# Side-chain replacements in a minibinder against MraZ

The binder covered a broad, mostly apolar surface of the Sphingobacterium transcriptional regulator MraZ, formed largely by helices and loops and edged with charged side chains.

Target sequence: MTQLIGEFECKLDAKGRMVLPAALKRQMPHVERDGLVVNRGFEKHLVFYPREEWDLMTAKLAKLNQFDPKVRAFVRAFTRGASELTLDAAGRVLLPKSLLEFAGITTELVLACQFNKIEVWSKQGYDDLMGDGGIEDISALAAEVMGDIDFGM

Starting binder, 71 residues in three helices: EDEEEEEEEAAYFAYVMFMVSFLLEREGFSEEVREKVRKRFNRVKNFEEARRFYLVAMFLIRRRRRRRRRR

Computed backbone of the complex, before any changes:
Amino acid sequence: MTQLIGEFECKLDAKGRMVLPAALKRQMPHVERDGLVVNRGFEKHLVFYPREEWDLMTAKLAKLNQFDPKVRAFVRAFTRGASELTLDAAGRVLLPKSLLEFAGITTELVLACQFNKIEVWSKQGYDDLMGDGGIEDISALAAEVMGDIDFGM
Amino acid sequence: EDEEEEEEEAAYFAYVMFMVSFLLEREGFSEEVREKVRKRFNRVKNFEEARRFYLVAMFLIRRRRRRRRRR
């Protein structure tokens, strides 16, 4: 699967449904057949995974050492409250109320693509992340944290 | 309550290392780079350092793509 690209502003209708943006849907050619999985992020956001990517990730999770309490905590957090999302005939998905409450999403949201997944933020939460919450000099931080590791091939 | 916070932090550490490793492998980074990154994560001691590590890793993975496109 190629990397997902883009940021999309969306709105929920009164029932908690959102229309999946056409440009994003085109990047996921099987999404109408296979759907998405949504779970909680580790910050105040949700994450959408194409079903194919979720299955690849959970297959790798199953190989981790389950006797390690830290692994069990991670697997529990990653899978807790995960829900399958199916597109209706209008290309909409229904977001569970408990997940919307977790992420503080009422009406406006942003879909922010990140490689194989899509972060789902309230519009306010995304604006806060990009404002004072963002890292202003990521290049300098990268040199500090991993400057001796050659990613640049 | 304290136990739950420690569990969430531990889960986040495991998430960061899992996701970074998953993406490095998917993006075709060598075993040498992947192992160096894994070893560097051993220096991370708290939630904020783990968050920075994650953001840096994501930035560097993307930066490699930009450099390849410009060549």

The binder's first helix lay across target Phe42, Met57 and Phe74. Its second met the target's C-terminal tail around Ile149, and its third ran along target Phe115 and the helix bearing Ala142 and Met146. All structures and outcomes were computed, and none was measured. Each variant was built on and compared with the baseline, the best design up to that point.

## p.Phe18Arg, p.Arg64Tyr, p.Arg65Glu

These replacements gave a far worse predicted binder. Binder Phe18 had nestled among target Met57, Lys60, Leu61 and Phe74, and the variant could not be placed reliably. A charge in that greasy site seemed the likeliest cause, since the two original arginines had contributed little contact.

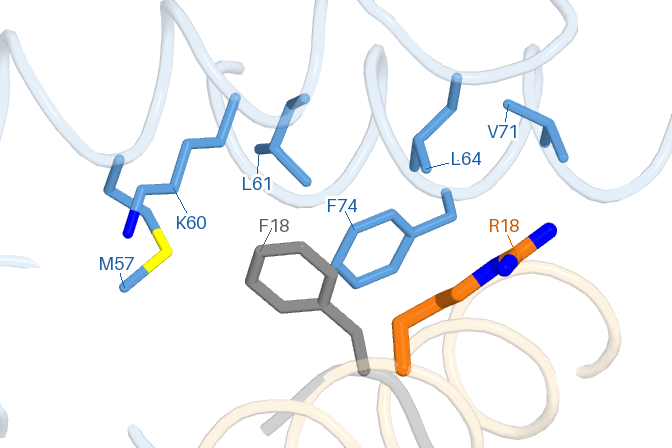
The p.Phe18Arg site, with the old side chain gray, the new one orange, and target residues including Met57, Leu61 and Phe74 blue. The close-ups each come from a single predicted structure, whose polar contacts are dashed; the discussion ignores those that don't recur across predictions.

## p.Ala11Leu, p.Tyr12Phe, p.Met58Leu, p.Arg64Phe

With these changes, the complex was predicted to form about as readily as the baseline's. Binder Leu11 added target Ala73 and Ala77, and binder Phe64 settled against target Phe151 and Gly152, while positions 12 and 58 kept their partners. Lost contacts, including binder Glu7's salt bridge to target Arg76, may have offset the gains. The baseline stayed.

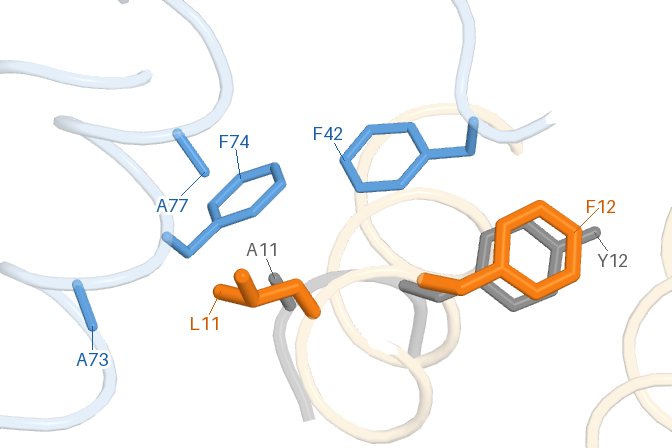
p.Ala11Leu and p.Tyr12Phe beside target Phe42, Ala73, Phe74 and Ala77.

## p.Asn46Asp, p.Val56Ala, p.Phe59Tyr

Swapping these in left a roughly equal predicted binder, which was not adopted. The smaller binder Ala56 gave up target Leu141 and Met146 but kept Ala142 and Val145. Binder Tyr59 retained the phenylalanine's partners, and loop position 46 remained off the interface.

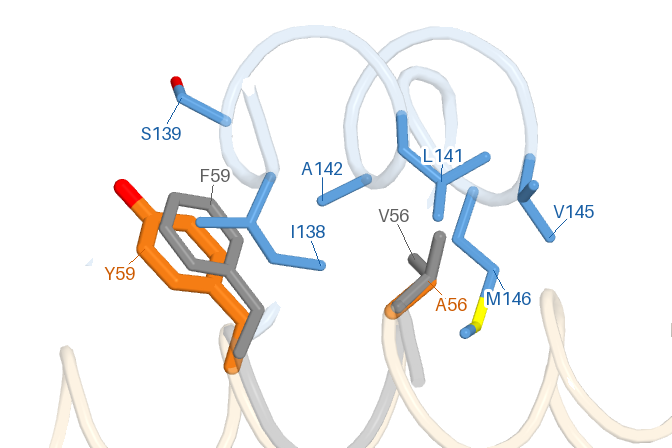
p.Val56Ala and p.Phe59Tyr against target Ile138, Leu141, Ala142 and Met146.

## p.Leu55Ala, p.Phe59Tyr, p.Arg65Ala

Once the binder acquired these replacements, the modelled complex was about as stable as before, so none was kept. Shortening binder Leu55 removed its contact with target Ile135, which therefore looked dispensable. Binder Tyr59 still lay on target Ile138 and Ala142, and position 65 had no regular partner either way.

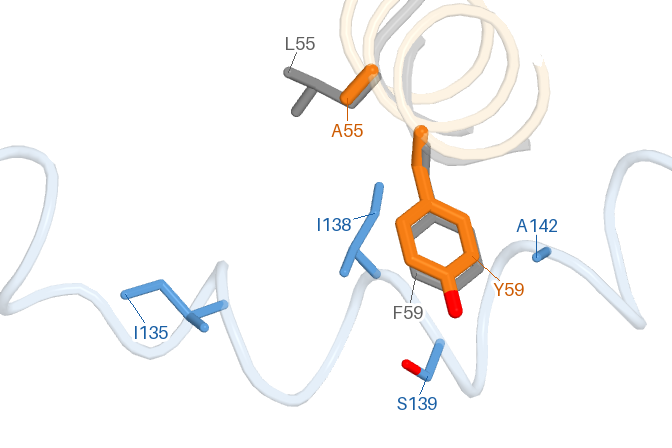
p.Phe59Tyr and p.Leu55Ala near target Ile135, Ile138, Ser139 and Ala142.

## p.Phe18Gln, p.Arg26His, p.Phe53Tyr

The predicted outcome was a greatly destabilized complex. No dependable binding mode emerged. The changes struck binder Phe18's apolar seat, Arg26's salt bridge to target Glu53, and Phe53's contact with target Met146. Position 18 was again suspect, though not isolated.

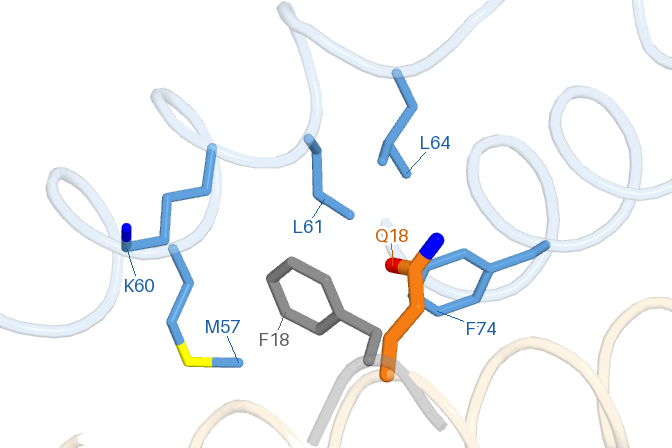
p.Phe18Gln, superposed on the earlier design's pose, among target Met57, Lys60, Leu61 and Phe74.

## p.Met19Trp, p.Arg40Tyr, p.Ala57Ser

Judged against the baseline, this variant's predicted hold was far looser, and its placement was uncertain. Binder Met19 had rested on target Met57, while binder Arg40 had bonded to target Asp148 and the Val145 backbone. Crowding at 19 or lost polar bonds at 40 seemed likelier causes than binder position 57, which had only grazed target Met146.

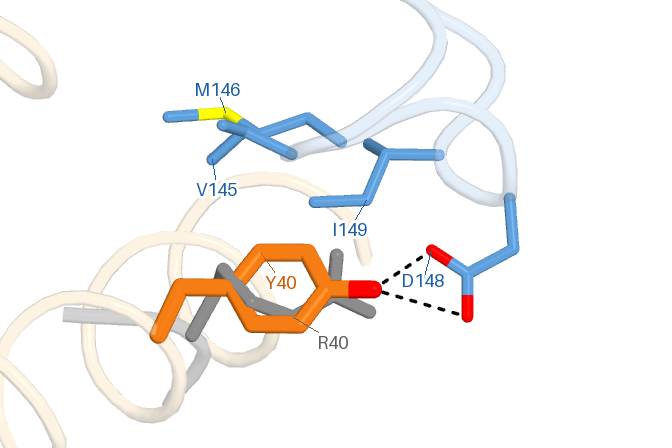
p.Arg40Tyr beside target Val145, Met146, Asp148 and Ile149.

## p.Glu25Tyr, p.Lys36Arg, p.Arg40Tyr, p.Leu60Gln

This set made a much worse predicted binder. Binder Tyr25 lost the salt bridge to target Lys60, and binder Tyr40 lost the arginine's polar bonds, although Arg36 took over target Asp148. Binder Gln60 kept target Phe151 but let go of Ala142 and Met146, an apolar patch probably ill suited to an amide.

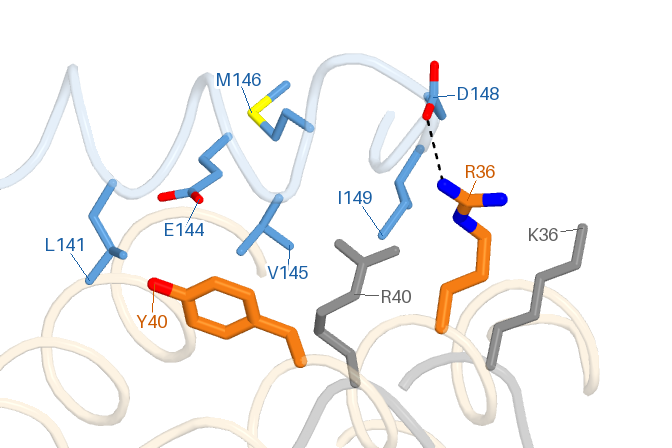
p.Arg40Tyr and p.Lys36Arg near target Val145, Asp148 and Ile149.

## p.Met58Leu, p.Arg62Asp, p.Arg71Gln

With these replacements, the complex was predicted to form more readily, and all three entered the baseline. Binder Leu58 added target Gln114 to its Phe115 contact, and binder Asp62 stayed on target Phe115 while gaining a hydrogen bond to Gln3. Binder Gln71 merely brushed target Met153. Leu58 had already appeared in a neutral variant, so the new bond was a plausible but unproven contributor.

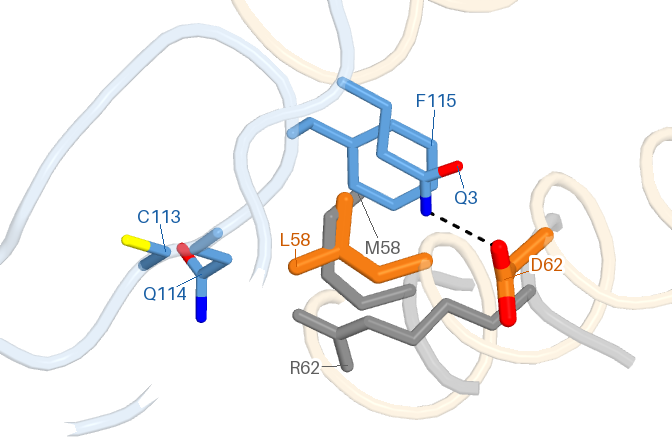
p.Arg62Asp and p.Met58Leu with target Gln3, Gln114 and Phe115.

## p.Ala14Met, p.Tyr15Phe, p.Phe29Val, p.Phe59Tyr

Swapping in these four produced a stronger predicted binder, and all were carried forward. Binder Met14 reached target Val71 as well as Phe74, perhaps filling space that alanine had left empty. Binder Phe15 stayed among target Phe42, Phe74 and Phe78, now without a hydroxyl to accommodate. Binder Val29 largely withdrew from target Phe151, which binder Leu24 and Val33 now met, while position 59 kept its partners.

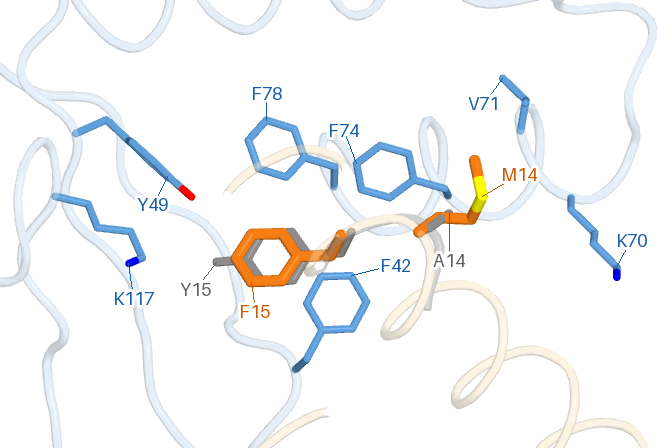
p.Tyr15Phe and p.Ala14Met among target Phe42, Val71, Phe74 and Phe78.

## p.Tyr12Phe, p.Leu23Asp, p.Val56Leu, p.Leu60Lys

When the binder took on this set, the modelled complex was far less stable. Binder Asp23 traded packing on target Phe115 for a salt bridge to Lys117. Binder Lys60 left target Ala142 and bonded to the Met146 and Ile149 backbones. These bonds probably failed to repay the cost of stripping water from two charges. Binder Phe12 and Leu56 kept apolar contacts.

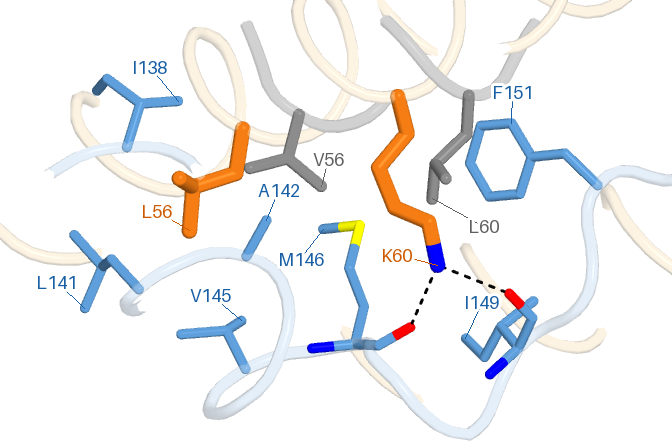
p.Val56Leu and p.Leu60Lys against target Ala142, Met146, Ile149 and Phe151.

## p.Ala11Leu, p.Phe15Tyr, p.Met19Trp

The computed effect was to destabilize the complex. Yet binder Leu11 added target Ala73 and Phe74, binder Tyr15 bonded to target Lys117, and binder Trp19 extended beyond target Met57 to Asn116 and Lys117. The contacts alone did not explain the decline.

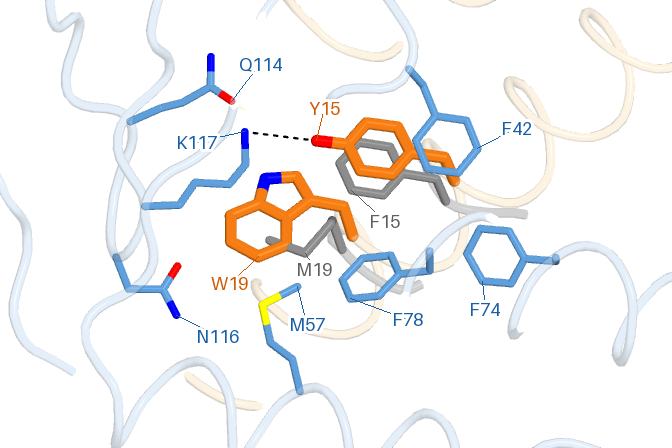
p.Phe15Tyr and p.Met19Trp near target Phe42, Met57, Asn116 and Lys117.

## p.Tyr12Phe, p.Met19Trp, p.Val33Thr

Relative to the baseline, the predicted grip was much looser. Binder Phe12 kept target Phe42, and binder Thr33 kept target Phe151 while bonding to the Asp150 backbone. Binder Trp19 again reached target Asn116 and Lys117. Every variant carrying it had fared badly, suggesting that the indole fitted poorly despite its extra contacts.

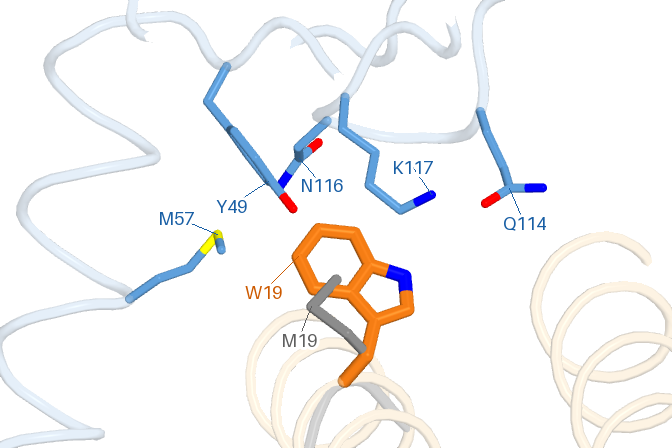
p.Met19Trp with target Tyr49, Met57, Asn116 and Lys117.

## p.Ala11Phe, p.Met14Ala, p.Arg68Val

Together these gave a worse predicted binder. Binder Phe11 gained target Ala77, but binder Ala14 no longer reached target Val71, and binder Val68 lost the arginine's hydrogen bond to the target Met153 backbone. Either loss could have outweighed the added ring.

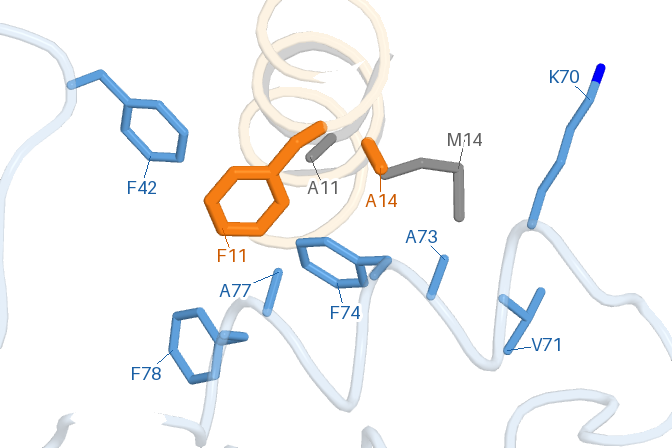
p.Ala11Phe and p.Met14Ala beside target Phe42, Val71, Phe74 and Ala77.

## p.Leu23Lys, p.Leu24Met, p.Tyr54Asn, p.Gln71Phe

After these changes, the complex was expected to form less readily. Binder Asn54, presumably too short, lost the tyrosine's hydrogen bonds to target Gln114 and Lys117. Binder Lys23 still touched target Phe115 but brought charge to an apolar contact. Binder Met24 only skimmed target Phe151, and binder Phe71 found no lasting partner.

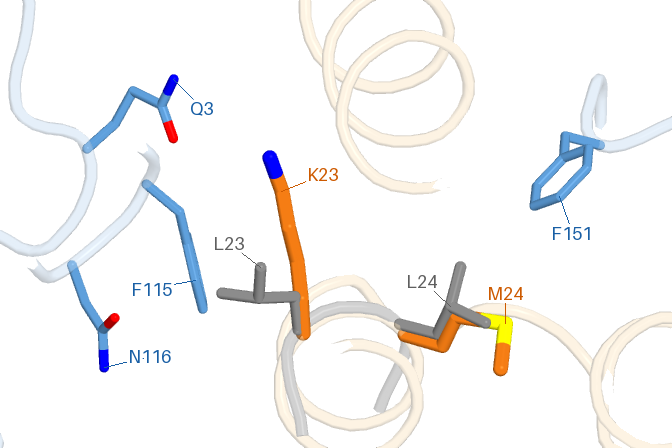
p.Leu23Lys and p.Leu24Met near target Gln3, Phe115, Asn116 and Phe151.

## p.Arg26Lys, p.Arg51Leu, p.Tyr59Phe

Introducing these left a weaker predicted binder. Binder Lys26 preserved the salt bridge to target Glu53, and binder Phe59 kept target Ile138, Ser139 and Ala142. Binder Leu51, however, forfeited the salt bridge to target Glu43, the most evident candidate for the loss.

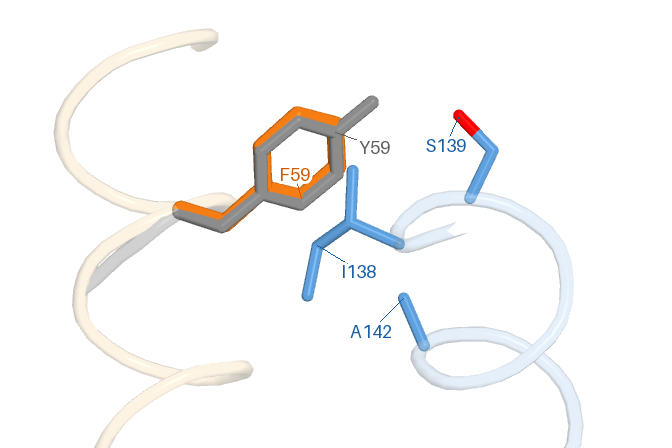
p.Tyr59Phe against target Ile138, Ser139 and Ala142.

## p.Glu25Met, p.Arg26Glu, p.Val37Tyr, p.Phe53Leu

With these in place, the modelled complex was much less stable. Binder Met25 touched target Lys60 without the former salt bridge, and binder Glu26 faced target Glu53, probably turning attraction into repulsion. Binder Tyr37 exchanged target Ile149 and Phe151 for Met146, which binder Leu53 no longer reached.

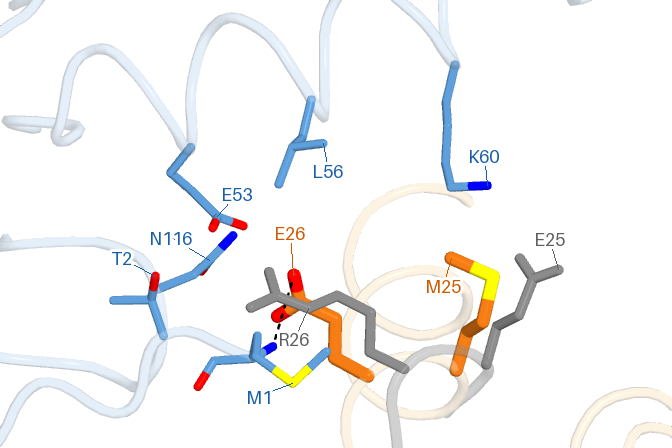
p.Arg26Glu and p.Glu25Met beside target Met1, Glu53 and Lys60.

## p.Ala11Ser, p.Phe18Tyr, p.Phe53Tyr, p.Tyr54Thr

The predicted result was a severely destabilized complex, with no trustworthy placement. Binder positions 11, 18 and 53 each gained a hydroxyl where they had faced apolar target residues, including Phe42, Leu61 and Met146 respectively. Binder Thr54 probably could not span tyrosine's distance to target Gln114 and Lys117. These effects could not be separated.

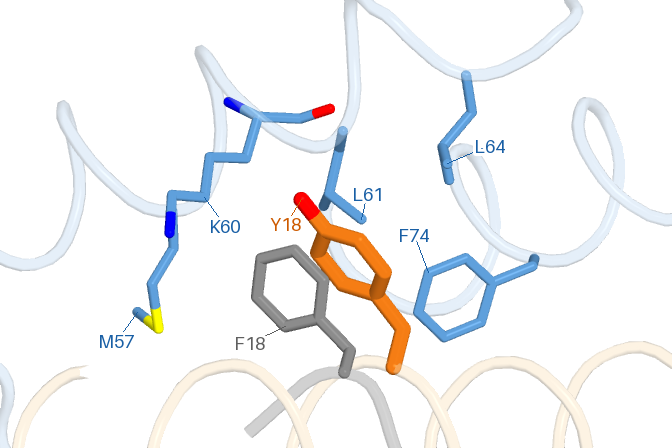
p.Phe18Tyr among target Met57, Lys60, Leu61 and Phe74.

## The final design

The best design carried p.Met58Leu, p.Arg62Asp and p.Arg71Gln, followed by p.Ala14Met, p.Tyr15Phe, p.Phe29Val and p.Phe59Tyr. It was predicted to bind far better than the start, through a confidently modelled interface.

Final sequence: EDEEEEEEEAAYFMFVMFMVSFLLEREGVSEEVREKVRKRFNRVKNFEEARRFYLVALYLIDRRRRRRRRQ

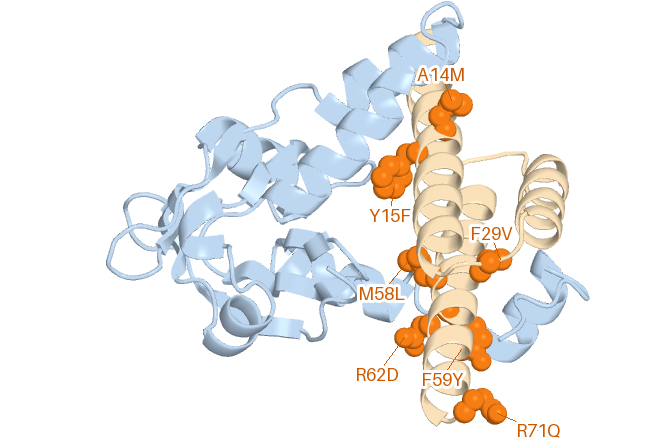
The whole final complex, with the target pale blue, the binder pale orange, and side chains differing from the start as orange spheres.

## What the predictions favored

Because replacements always came in groups, preferences at single positions remained inferences. On the binder's first helix, the predictions favored an apolar face of Met14, Phe15, Phe18, Met19 and Phe22 over the target surface around Phe42, Met57 and Phe74. They also favored aliphatic side chains at binder positions 23 and 58 against target Phe115, and at 37 and 60 against target Phe151. Binder positions 55 and 56 tolerated alanine, and 59 accepted either phenylalanine or tyrosine in packing terms.

Around that core, the favored design paired binder Glu25, Arg26 and Arg51 with target Lys60, Glu53 and Glu43 respectively. Hydrogen bonds joined binder Tyr54 to target Gln114 and Lys117, binder Asp62 to target Gln3, and binder Arg40, Arg64 and Arg68 to the target's C-terminal backbone.

The predictions argued against polar or charged groups at binder positions 18, 23 and 60, tryptophan at 19, short side chains at 54, and breaking those three salt bridges. Extra contacts did not rescue variants that put charge or excess bulk into the apolar core.